Designing a minibinder against a Streptomyces DUF6409 family protein

A phenylalanine on a loop marks this site on the target, a DUF6409 family protein from an unclassified Streptomyces. Nearby are strands bearing valine and leucine, and a largely polar loop rich in aspartate and serine.

The target sequence is: MTSPASASATKLLPIGTVIRVRIAKGLSTRVGKAVILSHIDPTDPKSSYGVWFYPAGDAKAGQGGTVTLVFRKEITRVHGALDDLSERTLRHIDRGLRDFGPSHPVRITASSLRLRKRHARLSGI

The starting binder, 79 residues long, is: GQEEEIRRLEPIVFAQFEKVPRMESGYARFLFTELFDHVMGGRAEYLATGTAEARSEYLRLLRLFNRAFRRHEAAVAAQ

Folding the sequences together gives this model.
């Protein structure tokens, strides 16, 4: 953030960006939302990202997302930040990322948003 | 050209992948395994078709794996 991207005008999508992806493999296609967790090659923003991926119909208990690799060409839409995700989804992200430790930015943001959403839901009843 | 670079990078990337199971980070092990699956898919397409597009894609995947792996090794060494 302290320096602009190169004159190529393509910038890395920030860690924590919520995206929609379409992954075609053979005859099957997987569609869903994902959260960017890491840059596989920060020198080439068109290459690929490590993401927390939720297939269509995701975030149900026991069917939470998974870590996967997504190439830039498989991103069909850039949404916004983690606050578009449900409390349940944010909990699954936090648990799936425990190997990163408690200071990882996505974990910090997900934990904070999860608690906020839980509080809002309980208060709104 | 591209075929020479593929011959240079293949043994490097294959040797790097042999180290992936010993990575301490489960996230890293998973992502490099997924990335290597893409490398092997690109290789299979290149060997089956021989097109310039398949060759260029395979080389891109080899370069991606090599750069990502070296960056991971450097980050681990800095810990």
């Amino acid at each position: 953030m302290t320096s602009p991207a190169s004159a190529s005008a393509t910038k890395l999508l920030p860690i924590g960006t919520v995206i929609r992806v379409r992954i075609a493999k053979g005859l099957s296609t997987r569609v869903g939302k994902a959260v960017i967790l890491s840059h596989i090659d920060p020198t080439d923003p068109k290459s690929s990202y490590g993401v927390w991926f939720y297939p269509a119909g995701d975030a149900k208990a026991g069917q939470g997302g998974t870590v996967t690799l997504v190439f830039r060409k498989e991103i069909t839409r850039v949404h916004g930040a983690l606050d578009d995700l449900s409390e349940r989804t944010l909990r699954h992200i936090d648990r799936g990322l425990r190997d990163f430790g408690p200071s990882h930015p996505v974990r910090i943001t997900a934990s904070s948003l999860r608690l906020r959403k839980r509080h809002a839901r309980l208060s709104g009843i | 050209g591209q075929e020479e670079e593929i011959r240079r990078l293949e043994p490097i990337v294959f040797a790097q992948f042999e180290k992936v199971p010993r990575m301490e980070s489960g996230y890293a092990r998973f992502l490099f395994t997924e990335l290597f699956d893409h490398v092997m898919g690109g290789r299979a397409e290149y060997l089956a078709t021989g097109t310039a597009e398949a060759r260029s894609e395979y080389l891109r995947l080899l370069r991606l794996f090599n750069r990502a792996f070296r960056r991971h090794e450097a980050a681990v060494a800095a810990q």

All structures and binding outcomes here are a model's predictions, not measurements. The binder meets the target mainly through its second and third helices. Each variant makes edits to the best binder so far, called the parent sequence, and is compared with it.

1. What do E34Q and A68G do, given that Glu34 on helix 2 only grazes target Leu69, while Ala68 on helix 3 rests against target Ile40? The pair is predicted to boost binding greatly, and both edits are kept. Gln34 packs against target Leu69 and hydrogen bonds to its backbone and to target Thr68, while Gly68 hardly reaches Ile40. Binder Leu31 gains contact with that isoleucine. A neutral amide probably suits the strand because it can both donate and accept hydrogen bonds, and glycine may allow a closer approach, but their contributions cannot be separated.

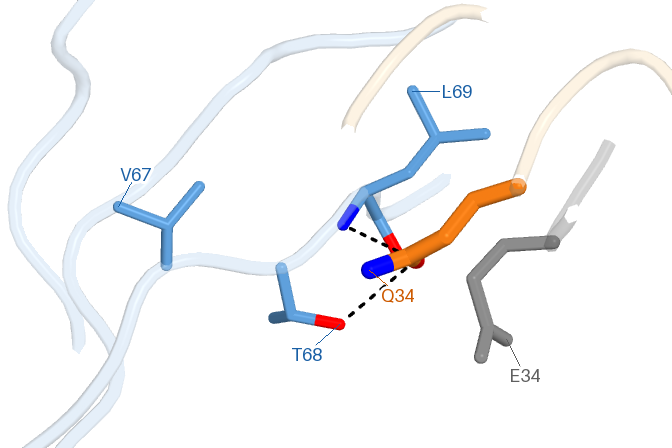
E34Q is shown beside target Val67, Thr68 and Leu69, with the old side chain gray, the new one orange and target residues blue. Dashes in these pictures mark polar contacts in a single prediction; only those that persist from model to model count as bonds in the text.

2. How do S25D, L64H and R71I fare together? Ser25, in a binder loop, touches target His104. On helix 3, Leu64 meets target Ile40 and Ser47, while Arg71 touches target Pro42 and hydrogen bonds to the backbone of target His39. This variant is expected to be a stronger binder and becomes the parent sequence. His64 keeps the leucine's partners, reaches target Phe71, and hydrogen bonds to the side chain and backbone of target Ser48. Ile71 lies against target Asp41, and Asp25 has no lasting contact. Histidine's mix of packing and polarity plausibly suits this loop, though the other edits may contribute.

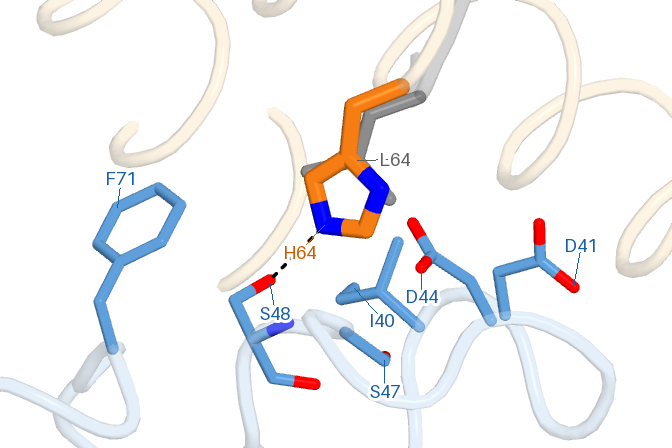
L64H is shown among target Ile40, Ser47, Ser48 and Phe71.

3. What follows from H38R and H64L, when His38 on helix 2 leans on target Phe71 and His64 engages target Ile40, Ser47, Ser48 and Phe71? The edits are predicted to diminish binding and are dropped. Arg38 stays against the phenylalanine, forms a salt bridge with target Glu74 and bonds to the backbone of target Leu69. Leu64 retains only target Ile40 and Ser47. The lost serine bonds may matter, or the flexible arginine may cost more than its new contacts repay.

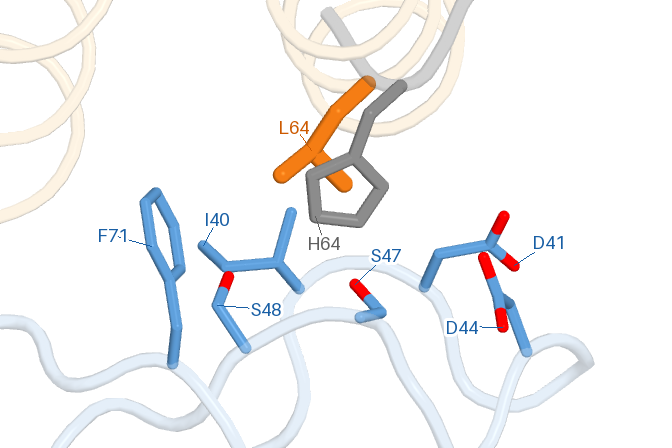
H64L appears with target Ile40, Ser47, Ser48 and Phe71.

4. What is the effect of L31K with R67L? Leu31 on helix 2 sits among target Ile40, Gly50, Val67 and Leu69, while Arg67 on helix 3 makes a salt bridge to target Asp41 and a hydrogen bond to target Thr43. The combination is predicted to be very harmful, so the parent sequence stands. The variant cannot be placed reliably on the target, leaving its contacts unknown. Putting a charge into a hydrophobic patch and removing a salt bridge are both plausible causes.

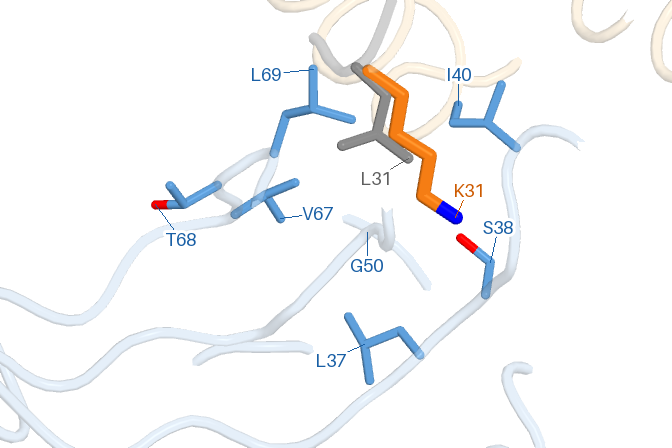
L31K is laid onto the parent's pose, near target Ile40, Gly50, Val67 and Leu69.

5. How does helix 2 respond to Y27M, F30A and L31P? Tyr27 hydrogen bonds to target Ser38, both it and Phe30 touch target Val67 and Phe100, and Leu31 occupies the hydrophobic patch. A far weaker binder is expected, and the edits are discarded. No trustworthy arrangement of the complex emerges. Proline lacks the backbone hydrogen a helix needs and may distort this one, while losing both aromatic rings probably reduces packing.

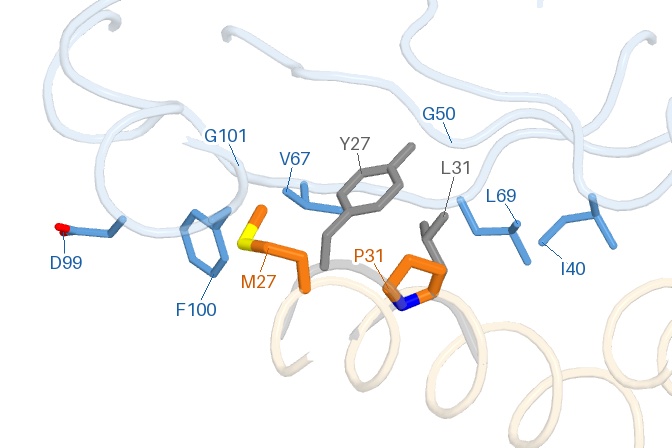
Y27M and L31P are overlaid on the parent's pose, with target Ile40, Val67, Leu69 and Phe100.

6. Where do F32M, L35M and R67Y lead? On helix 2, Phe32 brushes target Ile40 and Leu35 meets target Leu69 and Phe71, while binder Arg67 holds target Asp41 and Thr43. These edits are predicted to diminish binding sharply, and none is kept. Met32 has no stable partner, and Met35 trades target Phe71 for Ile40. Tyr67 lies against target Ile40, Asp41 and Pro42 without the arginine's polar bonds. The lost charge pairing is a likely cost, which a new salt bridge from binder Asp37 to target Lys25 apparently does not offset.

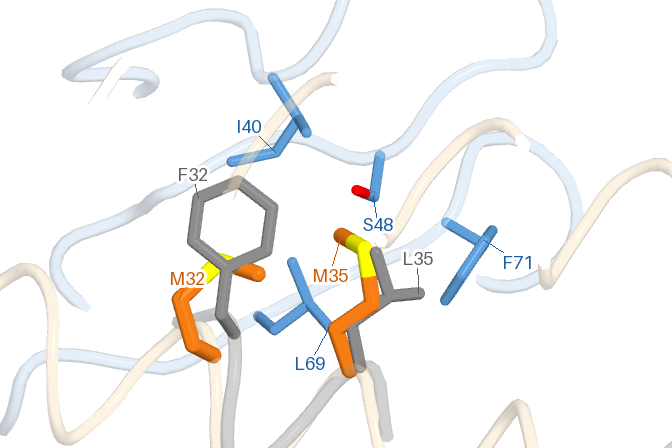
L35M and F32M are drawn with target Ile40, Ser48, Leu69 and Phe71.

7. What happens with F30A, H64L and N66L? Phe30 touches target Val67 and Phe100, His64 bonds to target Ser48, and Asn66 on helix 3 has no regular contact. The set is predicted to be harmless but brings no gain, so the parent sequence is unchanged. Ala30 keeps only target Val67, Leu64 keeps only target Ile40, and Leu66 stays off the interface. Binder Tyr27 gains a hydrogen bond to the backbone of target Gly50. The contacts do not readily explain this tolerance, but neither Phe30 nor His64 seems indispensable to the binder.

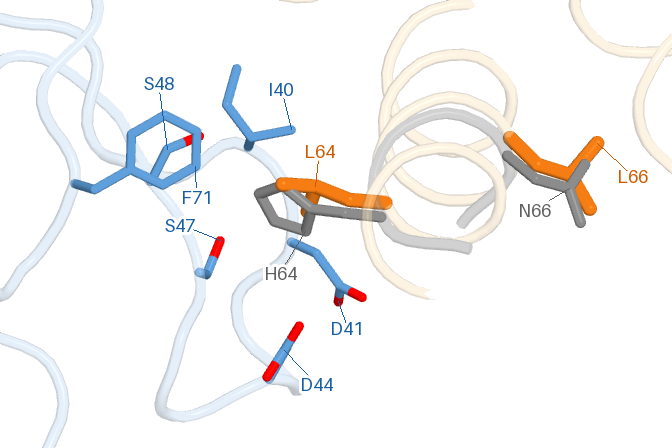
H64L and N66L are shown with target Ile40, Ser47, Ser48 and Phe71.

8. How do L31I, Q34L and L35M affect the fit of helix 2? Leu31 fills the hydrophobic patch, Gln34 now bonds to the backbone of target Val67 and Leu69, and Leu35 touches target Leu69 and Phe71. The variant is expected to be a weaker binder and is set aside. Ile31 reaches only target Leu69, Leu34 still packs but loses the hydrogen bonds, and Met35 again exchanges target Phe71 for Ile40. Hydrophobicity alone seems insufficient where side chain shape and backbone pairing also count.

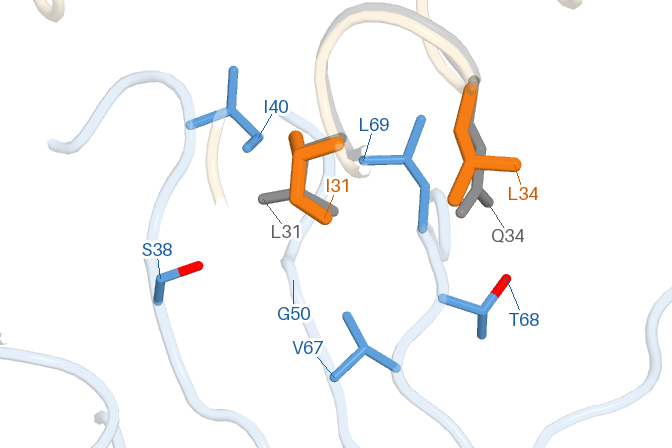
L31I and Q34L appear beside target Ile40, Gly50, Val67, Thr68 and Leu69.

9. What comes of D25A, L35N and R67I, when Asp25 has no settled partner, Leu35 rests on target Leu69 and Phe71, and Arg67 bonds to target Asp41 and Thr43? The edits are predicted to be severely harmful and go no further. The model finds no convincing placement for this binder. Asparagine is probably too polar for the leucine's hydrophobic neighbors, and isoleucine cannot supply the arginine's charge or hydrogen bonding.

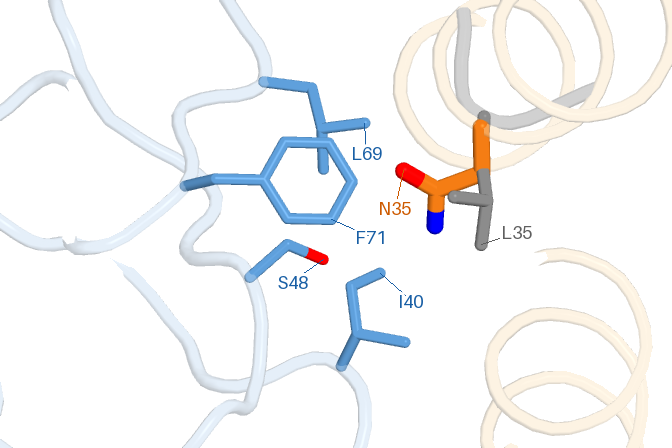
L35N is superimposed on the parent's pose, beside target Ile40, Ser48, Leu69 and Phe71.

10. What about Y27H and L61S? Tyr27 bonds to target Ser38 and touches target Val67 and Phe100, while Leu61 on helix 3 sits against target Phe71. This pair is predicted to diminish binding greatly, and the parent sequence is retained. His27 preserves the serine bond and touches target Leu37 and Val67, but loses Phe100. Both binder Ser61 and His64 are out of contact with target Phe71. Thinner packing around the two target phenylalanines is the likely explanation.

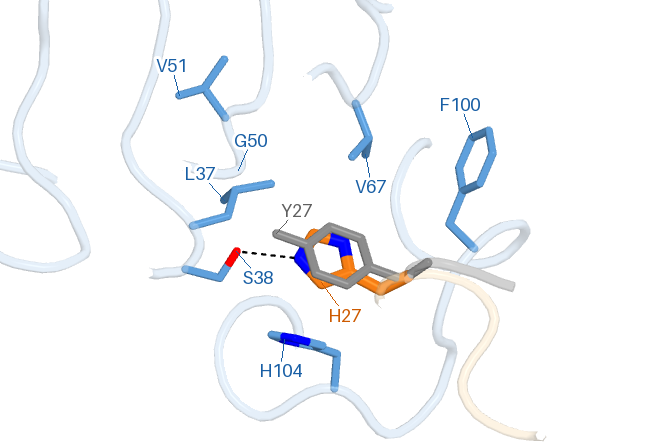
Y27H is drawn with target Leu37, Ser38, Val67 and Phe100.

11. How does helix 3 take R60Y, H64L and G68A? Arg60 skims target Phe71, His64 bonds to target Ser48, and Gly68 just reaches target Ile40. A weaker binder is expected, so the edits are not adopted. Tyr60 hydrogen bonds to the backbone of target Lys46, and Leu64 touches only target Asp41. Ala68 settles against target Ile40, while binder Leu31 loses that contact. The added methyl group may hinder close packing, although the other edits could share the responsibility.

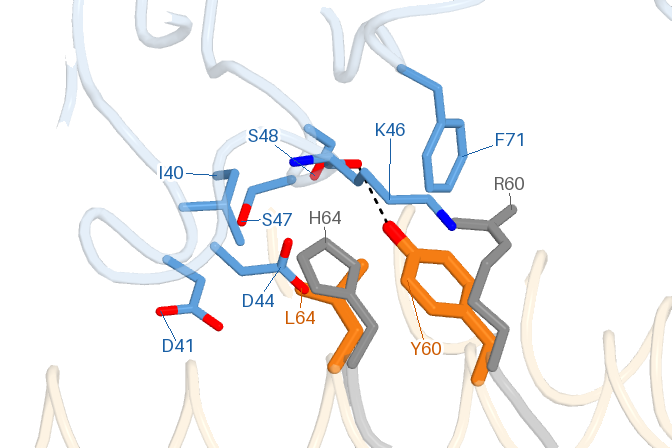
H64L and R60Y are shown near target Asp41, Lys46, Ser48 and Phe71.

12. What do F30L, R60S and F69Q change? Phe30 lies against target Val67 and Phe100, Arg60 grazes target Phe71, and Phe69 on helix 3 makes no consistent contact. The edits are predicted to be helpful, and all three enter the parent sequence. Leu30 keeps both partners, Ser60 and Gln69 have no steady hold on the target, and binder Phe32 now packs against target Ile40. The smaller leucine may let helix 2 settle better, but these modest contact changes do not clearly explain the gain.

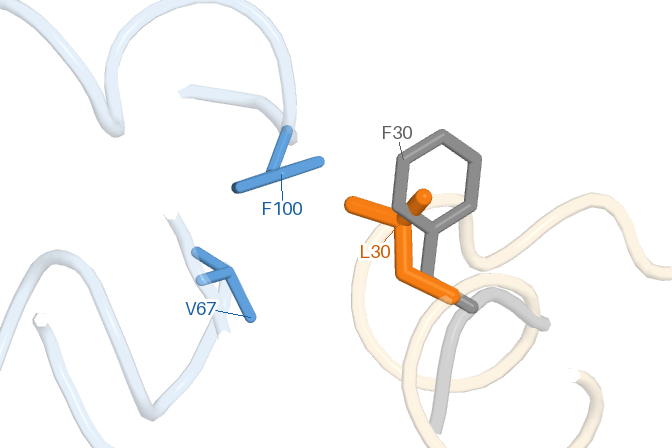
F30L appears beside target Val67 and Phe100.

13. What results from L30E, L31F and R67L? Leu30 touches target Val67 and Phe100, Leu31 nestles among target Ile40, Gly50, Val67 and Leu69, and Arg67 pairs with target Asp41. The variant is expected to be a much weaker binder and is dropped. Its position on the target is too uncertain to assign contacts. Glutamate probably suits the nonpolar surface poorly, phenylalanine may overfill the leucine's space, and Leu67 cannot form the salt bridge.

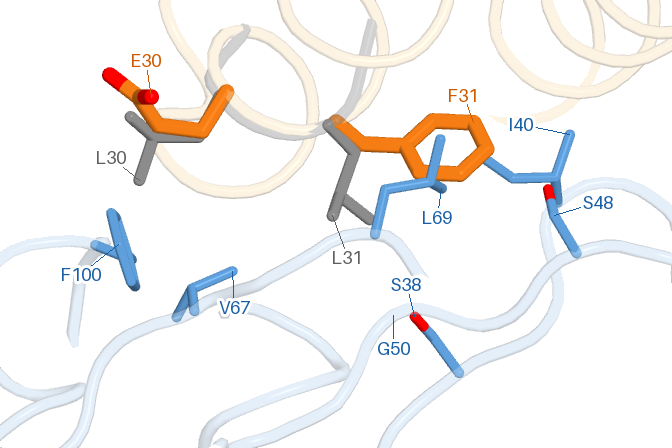
L31F and L30E are laid onto the parent's pose, with target Ile40, Val67, Leu69 and Phe100.

14. How do L61V and R67K compare with the parent sequence, where Leu61 touches target Phe71 and Arg67 bonds to target Asp41 and Thr43? They are predicted to be harmless, leaving binding about the same, and are not carried forward. Val61 only brushes the phenylalanine, while Lys67 reproduces both the salt bridge and the hydrogen bond. This suggests that a long, positive side chain matters more here than arginine itself.

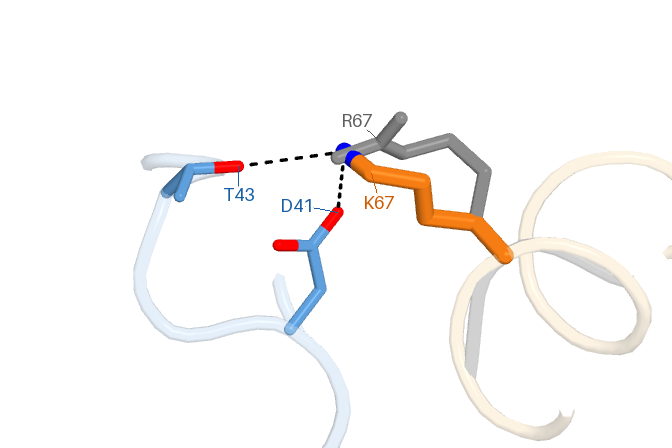
R67K is shown with target Asp41 and Thr43.

15. What do L30K, L31T and L35V do to the row of leucines covering target Phe100, Val67, Ile40, Leu69 and Phe71? They are predicted to diminish binding, and the parent sequence stays. Lys30 keeps target Val67 but loses Phe100, Thr31 only skims the hydrophobic patch, and Val35 meets target Ile40 and Leu69 but not Phe71. Looser nonpolar packing probably outweighs a new salt bridge from binder Arg67 to target Asp44.

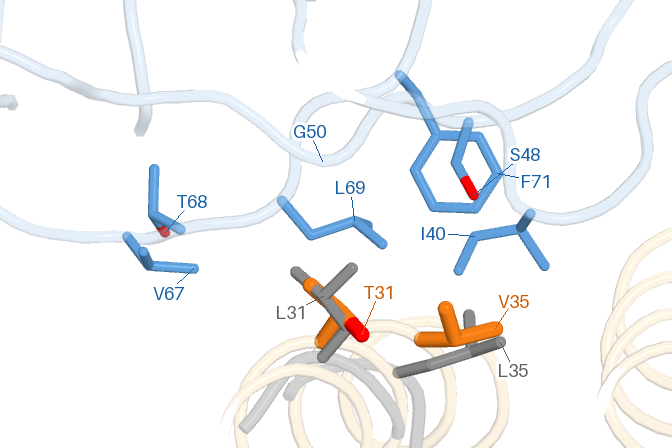
L31T and L35V are drawn among target Ile40, Gly50, Val67, Leu69 and Phe71.

16. How do F32Q, L35W and R67Q fare, when Phe32 rests on target Ile40, Leu35 on target Leu69 and Phe71, and Arg67 pairs with target Asp41? The combination is predicted to be very harmful and is not kept. Gln32 loses its contact, Trp35 spans target Ile40, Leu69 and Phe71, and Gln67 offers the aspartate only a neutral hydrogen bond. Binder Leu31 and His64 both lose target Ile40, and His64 loses its bond to the backbone of target Ser48. The bulky tryptophan may displace its neighbors, compounding the loss of charge.

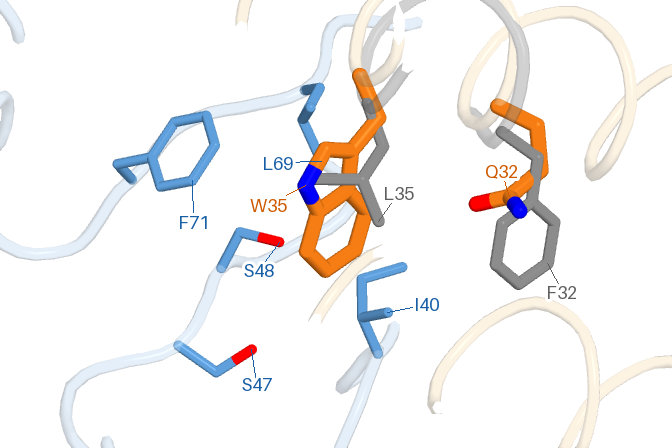
L35W and F32Q appear with target Ile40, Ser48, Leu69 and Phe71.

The best design overall is variant 12, which carries S25D, F30L, E34Q, R60S, L64H, A68G, F69Q and R71I. It is expected to be a far stronger binder than the starting design, and its interface is modelled with confidence.

Its sequence is: GQEEEIRRLEPIVFAQFEKVPRMEDGYARLLFTQLFDHVMGGRAEYLATGTAEARSEYLSLLRHFNRGQRIHEAAVAAQ

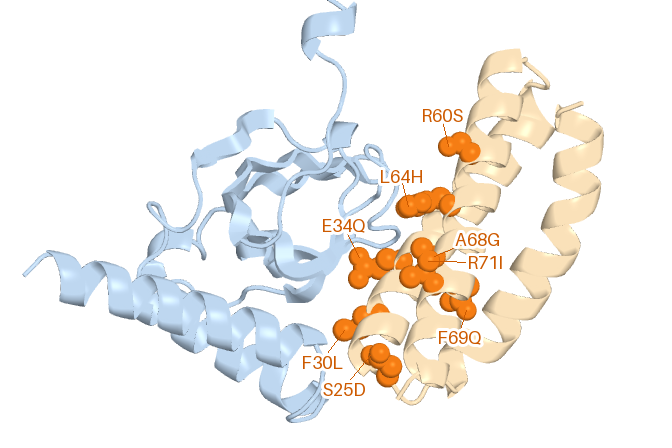
The whole final complex is shown with the target pale blue, the binder pale orange and the side chains that differ from the start as orange spheres.

The predictions favor a binder that lays well-fitted hydrophobic side chains over the target's strands and offers polar partners to its loop, though edits always come in groups, so each position's role is an inference. On helix 2, they favor leucines at 31 and 35 to cover target Ile40, Val67, Leu69 and Phe71, tyrosine at 27 to reach target Ser38 and Phe100, and glutamine at 34 to bond to the strand backbone. Binder position 30 accepts nonpolar side chains of several sizes.

On helix 3, they favor arginine or lysine at 67, facing target Asp41, as every variant without that charge is predicted to bind far more weakly. A nonpolar residue at 61 joins binder His38 beside target Phe71, and glycine at 68 may leave room around target Ile40. Histidine at 64 suits target Ser48, though one variant does without it at no predicted cost. The predictions argue against charge, proline or a different shape at binder position 31, polar or oversized residues at 35, and neutral residues at 67.